A leucine sits on a strand of this target, a nuclear transport factor 2 family protein from Labrys, offering a hydrophobic foothold amid glutamates and arginines. Every structure and outcome described here comes from computation, and none has been measured in the laboratory.

The target sequence: MSHATANKAILENAYRRWNETRGDSVEELLDICAEEILWGSLAGGVKPLAFTAKAVGKSDVRNYFEGLLAAWSMNYYNVDYFVAEDDRVVVVGSTKWTNKQTGKACETPKTDIWRFRDGRAIEFFEYYDTAQILDAAKP

The starting binder: SSIDLERASLDELVEVLKERLGLSPDKIARVSVRSALARRGLDTSVKPTAEEFFADPEEAARAIREFIEERADSLGLRVQ

Predicted structure:
């Protein structure tokens, strides 16, 4: 099995679980991460999305997920397809989350880029519509 | 931008991590040592302090250089 195929299979399982559990599979995602992972998010920590600030290492990634799940409930996470080449896997789909304080939902296209070394993710960056997320976070 | 990682001083390497990633000295020690261990297939459950890490500046520089080199594209750096 090629590295790209193996890395894709890891993420296929992780994203299926993420959707099935509606965000209760954080430990499974953390187990994919290398201790020194670089984890980025397009919102970049702008308030009220402070948890989206650059994360370095698994403890920061855990804080990202704690912030996410404290403020938002997942309605669904759908993957349309994966593109895997060499040490990278791109995950393309869409997701819908409802803000717990405002009750507003954001439905956005999503692209996540992962980079692996020896079966562990050393880089992650997520792209989505930050305007819709910020709008949903406003009362 | 470009960087000559082989000629960069320890201070210059540290500054790259501070500017691009906002890391404290303790965090620099932790990620650099853990990355070096992971690349060699060794246990990464260590928690080095900045004091311990920077006590050997040649090894500190080497560990930081390796971390940056592996992630140069993500850091927006062109390594020479």
């Amino acid at each position: 099995m090629s590295h790209a195929t193996a890395n894709k299979a890891i993420l296929e399982n992780a994203y299926r679980r993420w959707n099935e559990t509606r965000g209760d599979s954080v430990e499974e995602l953390l187990d994919i991460c290398a201790e020194e992972i670089l984890w980025g998010s397009l919102a970049g920590g702008v308030k009220p999305l402070a948890f989206t600030a650059k994360a370095v290492g698994k403890s920061d990634v855990r804080n990202y997920f704690e912030g996410l799940l404290a403020a938002w409930s997942m309605n669904y996470y759908n993957v349309d397809y994966f593109v895997a080449e060499d040490d990278r896997v791109v995950v393309v789909g869409s997701t819908k989350w409802t803000n717990k304080q405002t009750g507003k939902a954001c439905e956005t296209p999503k692209t996540d880029i992962w980079r692996f070394r020896d079966g562990r993710a050393i880089e992650f960056f997520e792209y989505y519509d930050t305007a819709q997320i910020l709008d949903a976070a406003k009362p | 931008s470009s960087i000559d990682l082989e000629r960069a001083s320890l201070d210059e390497l540290v500054e790259v991590l501070k500017e691009r990633l906002g890391l404290s000295p303790d965090k620099i020690a932790r990620v650099s040592v853990r990355s070096a261990l992971a690349r060699r297939g060794l246990d990464t459950s260590v928690k080095p302090t900045a004091e311990e890490f920077f006590a050997d500046p040649e090894e500190a520089a080497r560990a930081i250089r390796e971390f940056i080199e592996e992630r140069a594209d993500s850091l927006g750096l062109r390594v020479q």

That leucine is the target's L38. Close by are the loop residues E35, E36, K54 and V56, the helical D60, and the strand residues R115, R117, I122 and E123. The binder meets them mainly with its first, second and fourth helices. Each candidate applies a few mutations to the running best, which at first is the starting binder.

## Candidate 1

Do R34Q, F67Q and E70A affect how the binder holds the target? They seem to: predicted binding weakens sharply. In the second helix, R34 forms a salt bridge with the target's E35. In the fourth, F67 rests on the target's E36 and E70 pairs with its R117. Removing these charges and the ring leaves no reliable pose, so the losses cannot be weighed separately.

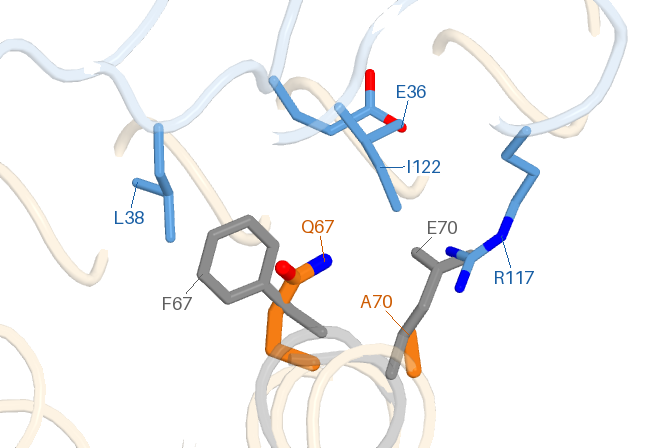
E70A and F67Q near the target's E36, L38, R117 and I122, with old side chains gray, new ones orange and target residues blue. The close-ups each come from a single predicted structure, whose polar contacts are dashed; the text counts only contacts that most of the models share.

## Candidate 2

Is the variant with R20K and S74R a stronger binder than the running best? No, it is predicted to be much weaker. R20, in the first helix, makes a backbone hydrogen bond with the target's K54, and S74, in the fourth, hydrogen bonds to its E123. The variant has no dependable placement, which leaves the cause open.

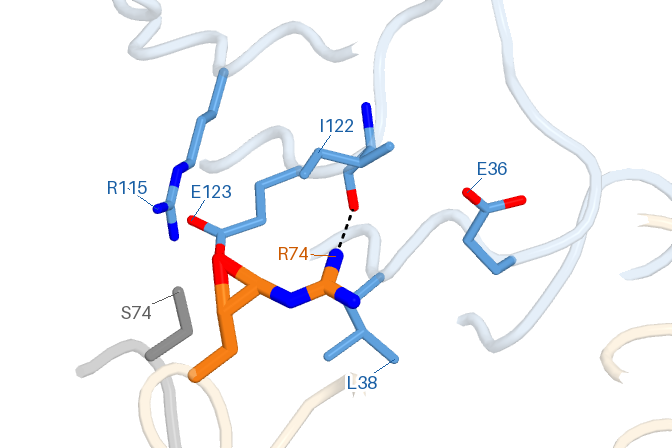
S74R near the target's E36, L38, R115, I122 and E123.

## Candidate 3

Would you class V31I with R34M as affinity-enhancing, affinity-reducing or neutral? The prediction is affinity-enhancing. In the second helix, V31 only grazes the target's E36 and V56, whereas isoleucine, one carbon larger, settles against both. M34 trades the salt bridge to the target's E35 for simple packing. A better fit at 31 may outweigh that lost charge pair, though neither mutation is tested alone. Both are carried forward.

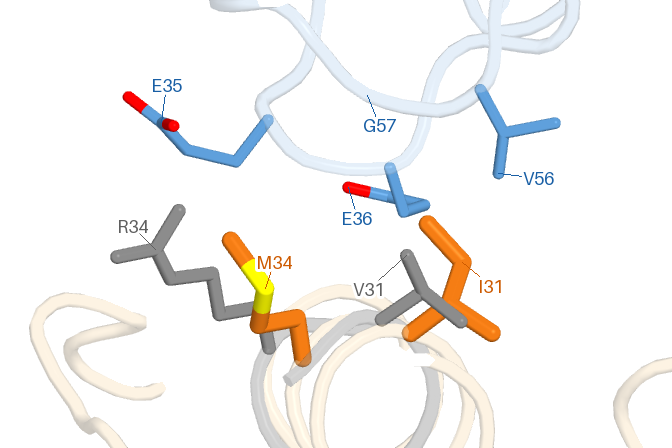
V31I and R34M with the target's E35, E36, V56 and G57.

## Candidate 4

If R20K and R71H went into the binder, would the complex be more or less stable? More stable, by prediction. K20 keeps the backbone bond to the target's K54. In the fourth helix, R71 pairs with the target's E36 but also puts positive charge near its R117. Histidine gives up both, stays on L38, packs against I122 and E123, and hydrogen bonds to E123 as the binder's S74 stops doing so. A compact, largely neutral ring plausibly suits this mixed surface. Both mutations join the running best.

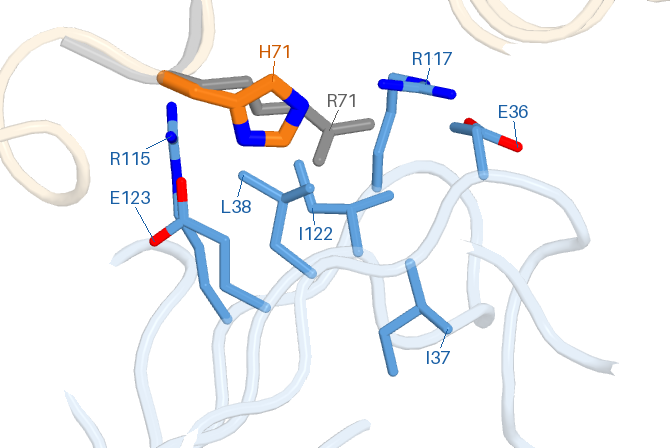
R71H among the target's E36, L38, R117, I122 and E123.

## Candidate 5

Is it true that K20D, S35R and F67W would cost the binder some binding? True, the predicted loss is large. D20 drops the bond to the target's K54. In the second helix, R35 touches the target's E36 as serine does, but brings a like charge toward its R117. F67, by now on the target's L38, gives way to a tryptophan lying on E36 and V56, while the binder's L21 and K27 lose their packing on V56. Repulsion and crowding may both contribute.

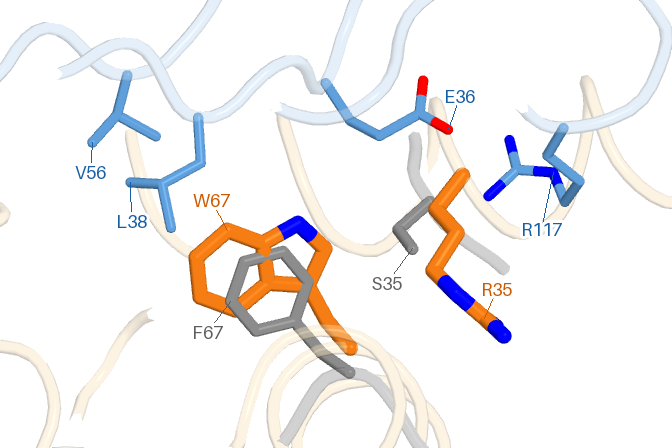
S35R and F67W with the target's E36, L38, V56 and R117.

## Candidate 6

Is the variant with I31V and S74R a stronger binder? No, it is computed to be far weaker. Valine again scarcely reaches the target's E36 and V56. R74 extends serine's packing on the target's E123 to F125, and the binder shifts position. The added reach apparently cannot make up for the looser fit at 31 or the shift.

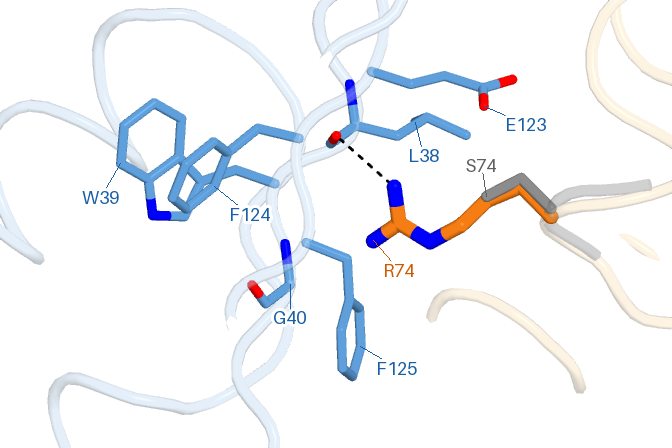
S74R beside the target's L38, E123, F124 and F125.

## Candidate 7

Do I31V and E70Q affect binding? They appear to: it falls steeply in the prediction. Position 31 loses its close fit against the target's E36 and V56. Q70 keeps the backbone bond with the target's R115 and the packing on I122, but replaces the salt bridge to R117 with a hydrogen bond. The binder's F67 also moves off the target's L38. Either the smaller side chain or the missing charge could be responsible.

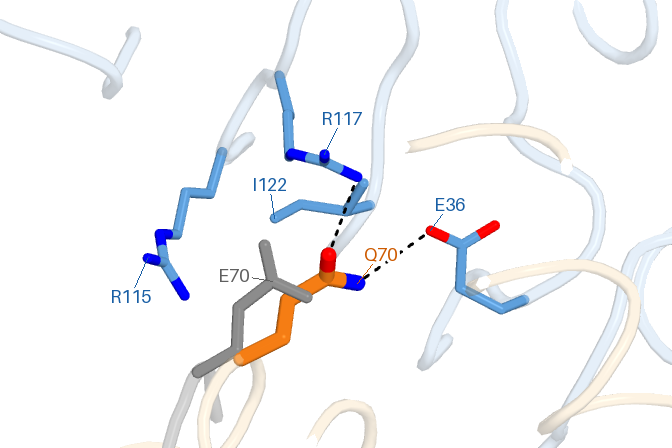
E70Q with the target's E36, R115, R117 and I122.

## Candidate 8

Does the variant with K20Y and K27I bind more strongly than the running best? No, much more weakly, as modelled. K27, in the second helix, lies against the target's V56, hydrogen bonds to its backbone and pairs with D60. An isoleucine side chain can make neither polar contact. That is a likely cost, but the variant finds no credible pose, and the tyrosine at 20 may share the blame.

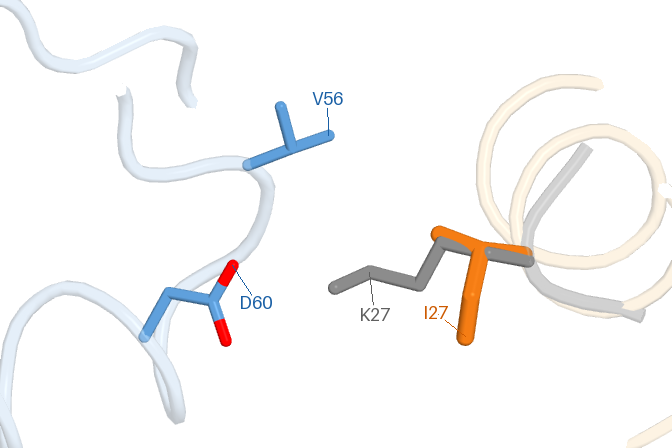
K27I near the target's V56 and D60, with the variant laid onto the earlier design's pose.

## Candidate 9

How would you classify the effect of I31L with F67Y on affinity? Strongly affinity-reducing, in the prediction. Leucine touches the target's E36 and V56 just as isoleucine does. Tyrosine retains phenylalanine's contact with the target's L38, adds packing on E36 and hydrogen bonds to its backbone. These contacts do not explain the decline.

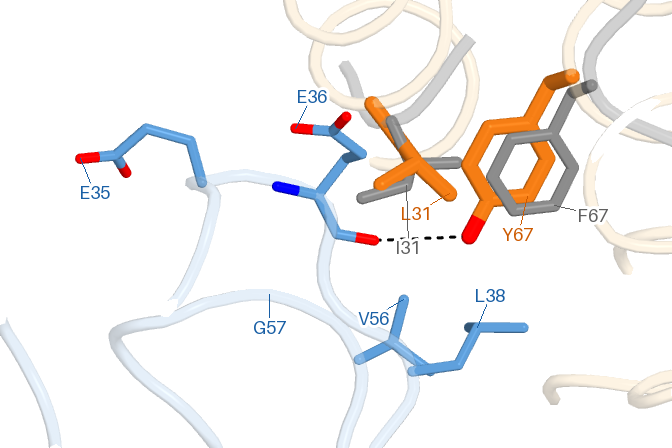
I31L and F67Y with the target's E35, E36, L38 and V56.

## Candidate 10

With E70N and L75W in the fourth helix, would the complex be more or less stable? It is expected to be far less stable. The shorter, neutral N70 keeps the backbone bond with the target's R115 but loses R117 and I122. L75 only brushes the target's L38, and tryptophan finds no lasting contact. The binder's K27 also loses its bond to the target's V56. New links from the binder's D73 and S74 to the target's R115, R88 and E123 apparently do not compensate.

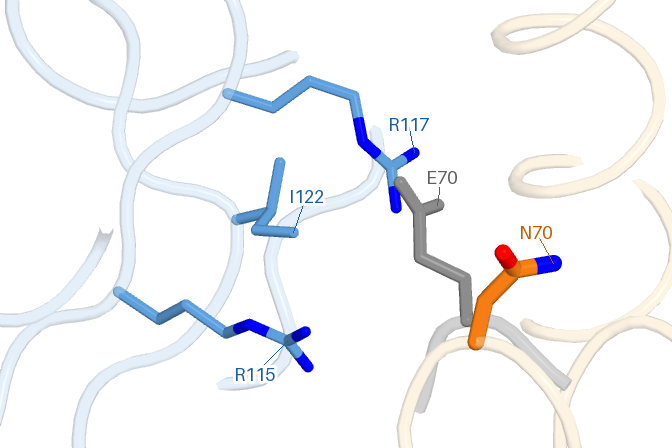
E70N with the target's R115, R117 and I122.

## Candidate 11

Would L21I and F67Y cost the binder some of its binding? Yes, a great deal is predicted to be lost. In the first helix, L21 rests on the target's V56, while isoleucine lies on L38 and K54 instead. Y67 hardly meets L38, the binder's H71 leaves it, and K20 loses its bond to the target's K54. Small changes in shape seem to unsettle the packing around the target's leucine.

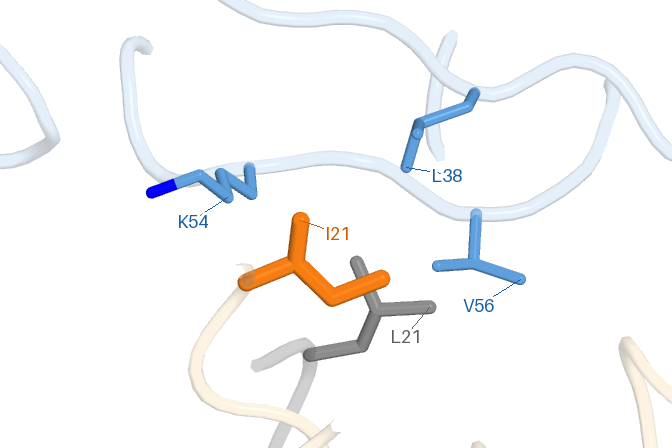
L21I with the target's L38, K54 and V56.

## Candidate 12

Is the variant with I31L and M34R a stronger binder? No, it is predicted to be weaker. L31 still meets the target's E36 and V56, and R34 restores the salt bridge with its E35, so the contacts offer no clear reason. Leucine at 31 has now appeared in two weaker candidates, hinting that isoleucine's branching fits better.

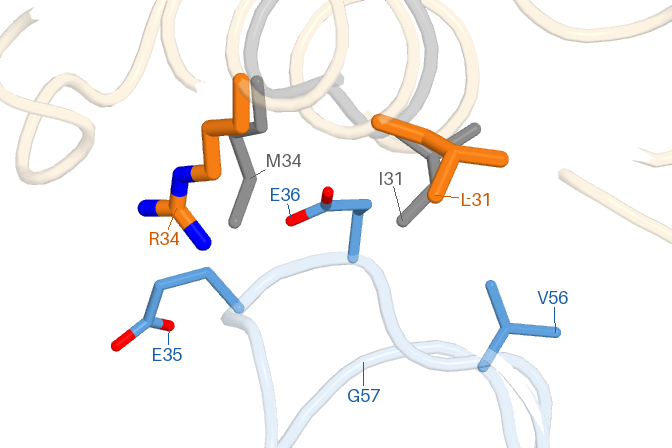
I31L and M34R with the target's E35, E36, V56 and G57.

## Candidate 13

Do R39Q and E70R change how well the binder binds? It seems so: modelled binding weakens greatly. R39, in the second helix, packs against the target's R117 despite their like charges. Glutamine would ease that repulsion, but R70 puts a positive charge where glutamate pairs with R117. The charge reversal is a plausible culprit, though no trustworthy pose emerges to confirm it.

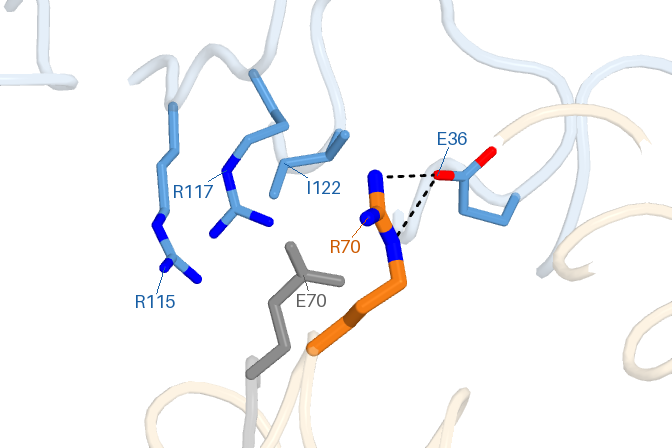
E70R near the target's E36, R115, R117 and I122.

## Candidate 14

Is the variant with K27R and F67M stronger than the running best? No, its predicted binding is much weaker. R27 preserves lysine's bonds to the target's D60 and V56 backbone, but not its packing on V56. M67 makes no stable contact where phenylalanine covers the target's L38, and the binder's R39 comes away from the target's R117. Keeping the polar links seems insufficient when packing is lost.

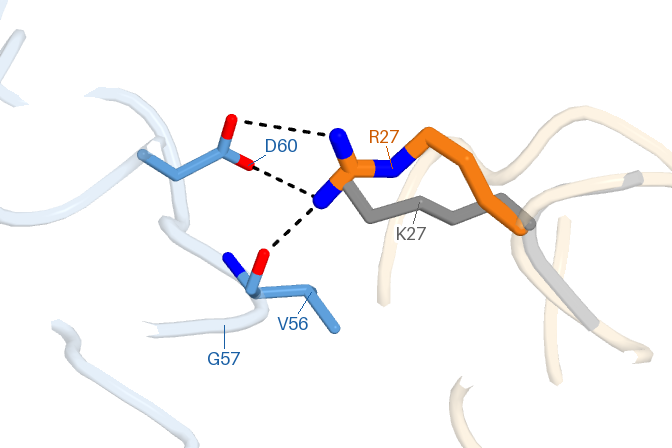
K27R with the target's V56, G57 and D60.

## Candidate 15

Taken together, do L21F, S35T and R39Y enhance affinity, reduce it or leave it unchanged? They are computed to reduce it greatly. The original side chains lie against the target's V56, E36 and R117, respectively. Rings at 21 and 39 and an extra methyl at 35 may crowd those contacts, but the variant's placement is too uncertain to tell.

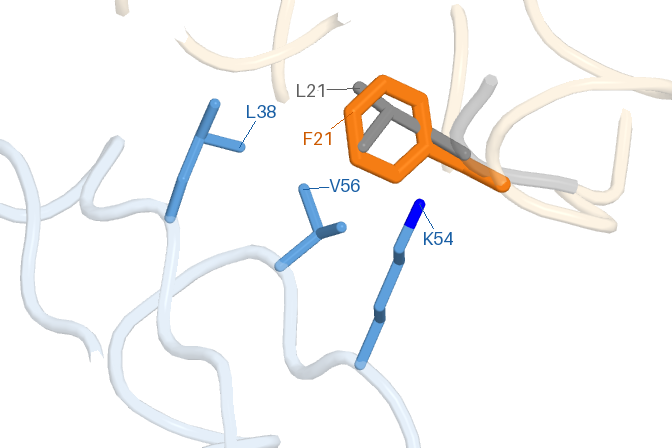
L21F near the target's L38, K54 and V56.

## Candidate 16

If the binder took on L21F, S35T and S74R, would the complex gain or lose stability? It is predicted to lose a great deal. The original residues touch the target's V56, E36 and E123, and again no convincing pose appears. Sharing L21F and S35T with the previous candidate casts suspicion on that pair without separating them.

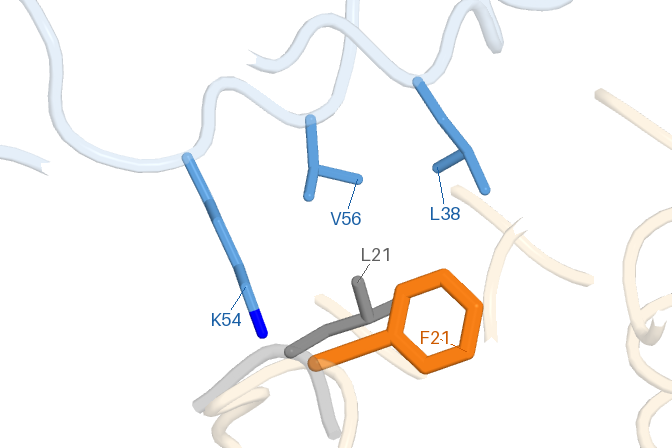
L21F near the target's L38, K54 and V56, with the variant laid onto the earlier design's pose.

## Candidate 17

Is it true that F67I and H71W would cost some binding? True, and the computed cost is large. I67 loses phenylalanine's hold on the target's L38. W71 stays on L38 but gives up histidine's packing on I122 and E123 and its hydrogen bond to E123. The binder's K20 also lets go of the target's K54. The larger ring at 71 may fit this spot poorly.

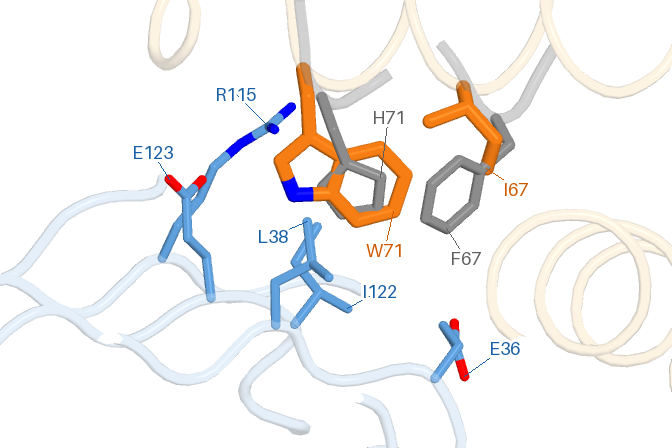
H71W and F67I with the target's E36, L38, I122 and E123.

## Candidate 18

Is the variant with M34R, S74R and Q80S a stronger binder? Yes, it is predicted to be stronger. R34 regains the salt bridge with the target's E35. Where serine only touches the target's E123, R74 lies against L38, E123 and F125 and hydrogen bonds to the backbones of L38 and F124. Position 80, at the binder's tail, makes no lasting contact either way.

S74R also appears in three much weaker candidates, so its value seems to depend on its company, here I31, R34 and H71 together with unchanged L21 and S35. All three mutations are carried forward.

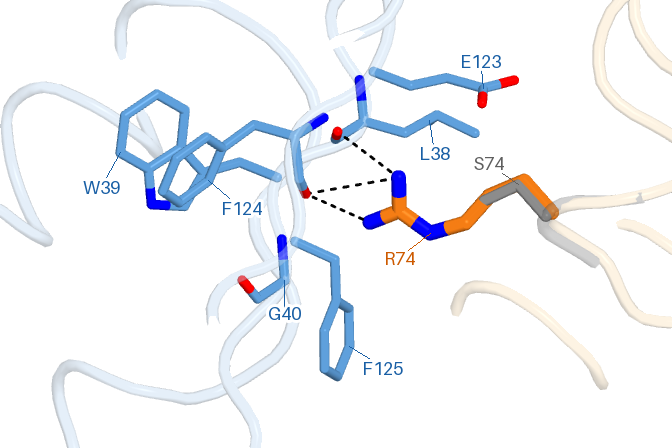
S74R beside the target's L38, E123, F124 and F125.

## Candidate 19

Do R39Q and E70Y affect binding? They seem to: predicted binding drops markedly. Q39 still touches the target's R117, without the repulsion. Y70 packs on the target's R115, R117 and I122, but only hydrogen bonds to R117 where glutamate forms a salt bridge. The binder's R74 loses its bonds to the target's backbone, and L21 leaves the target's L38. Extra packing may be a poor substitute for the charge pair.

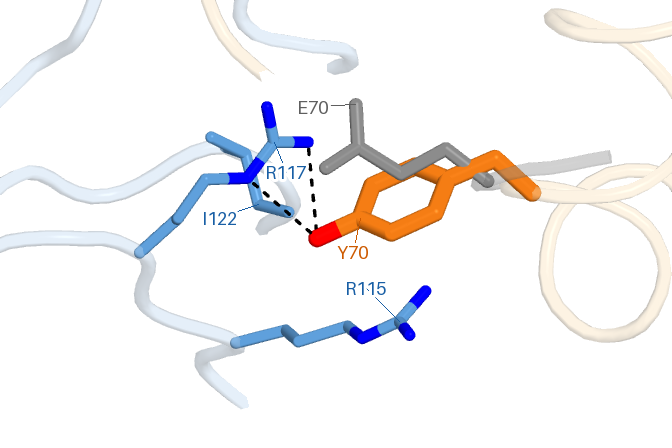
E70Y with the target's R115, R117 and I122.

## What the target wants

The best design overall is candidate 18, which carries R20K, V31I, R71H, S74R and Q80S. It is predicted to bind far better than the starting binder, with a confidently modelled interface.

Its sequence: SSIDLERASLDELVEVLKEKLGLSPDKIARISVRSALARRGLDTSVKPTAEEFFADPEEAARAIREFIEEHADRLGLRVS

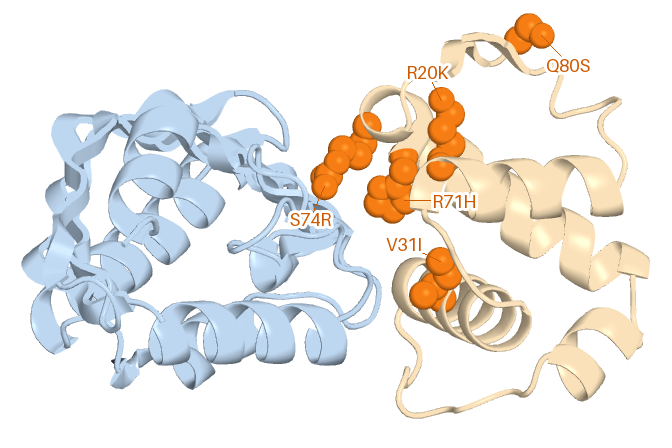
The whole final complex, with the target pale blue, the binder pale orange and side chains that differ from the start as orange spheres.

The predictions favor closely fitted packing around the target's L38 and V56, supplied by the binder's L21, L23, I31 and F67. In the fourth helix, they favor a compact histidine at 71 against the target's I122 and E123 and, in this setting, an arginine at 74 that reaches the backbones of L38 and F124.

Around that packing, they favor complementary charges: the binder's K27 for the target's D60, and E70 for its R117. The binder's R34 pairs with the target's E35, although methionine also serves in improved designs. Position 20 keeps its backbone bond to the target's K54 with either lysine or arginine.

Because mutations always arrive in groups, the cautions are inferences. The predictions argue against removing the negative charge at 70, replacing F67 or K27, enlarging the side chains at 21, 35 or 71, and exchanging I31 for valine or leucine. On this surface, even a chemically similar replacement can accompany a large predicted loss.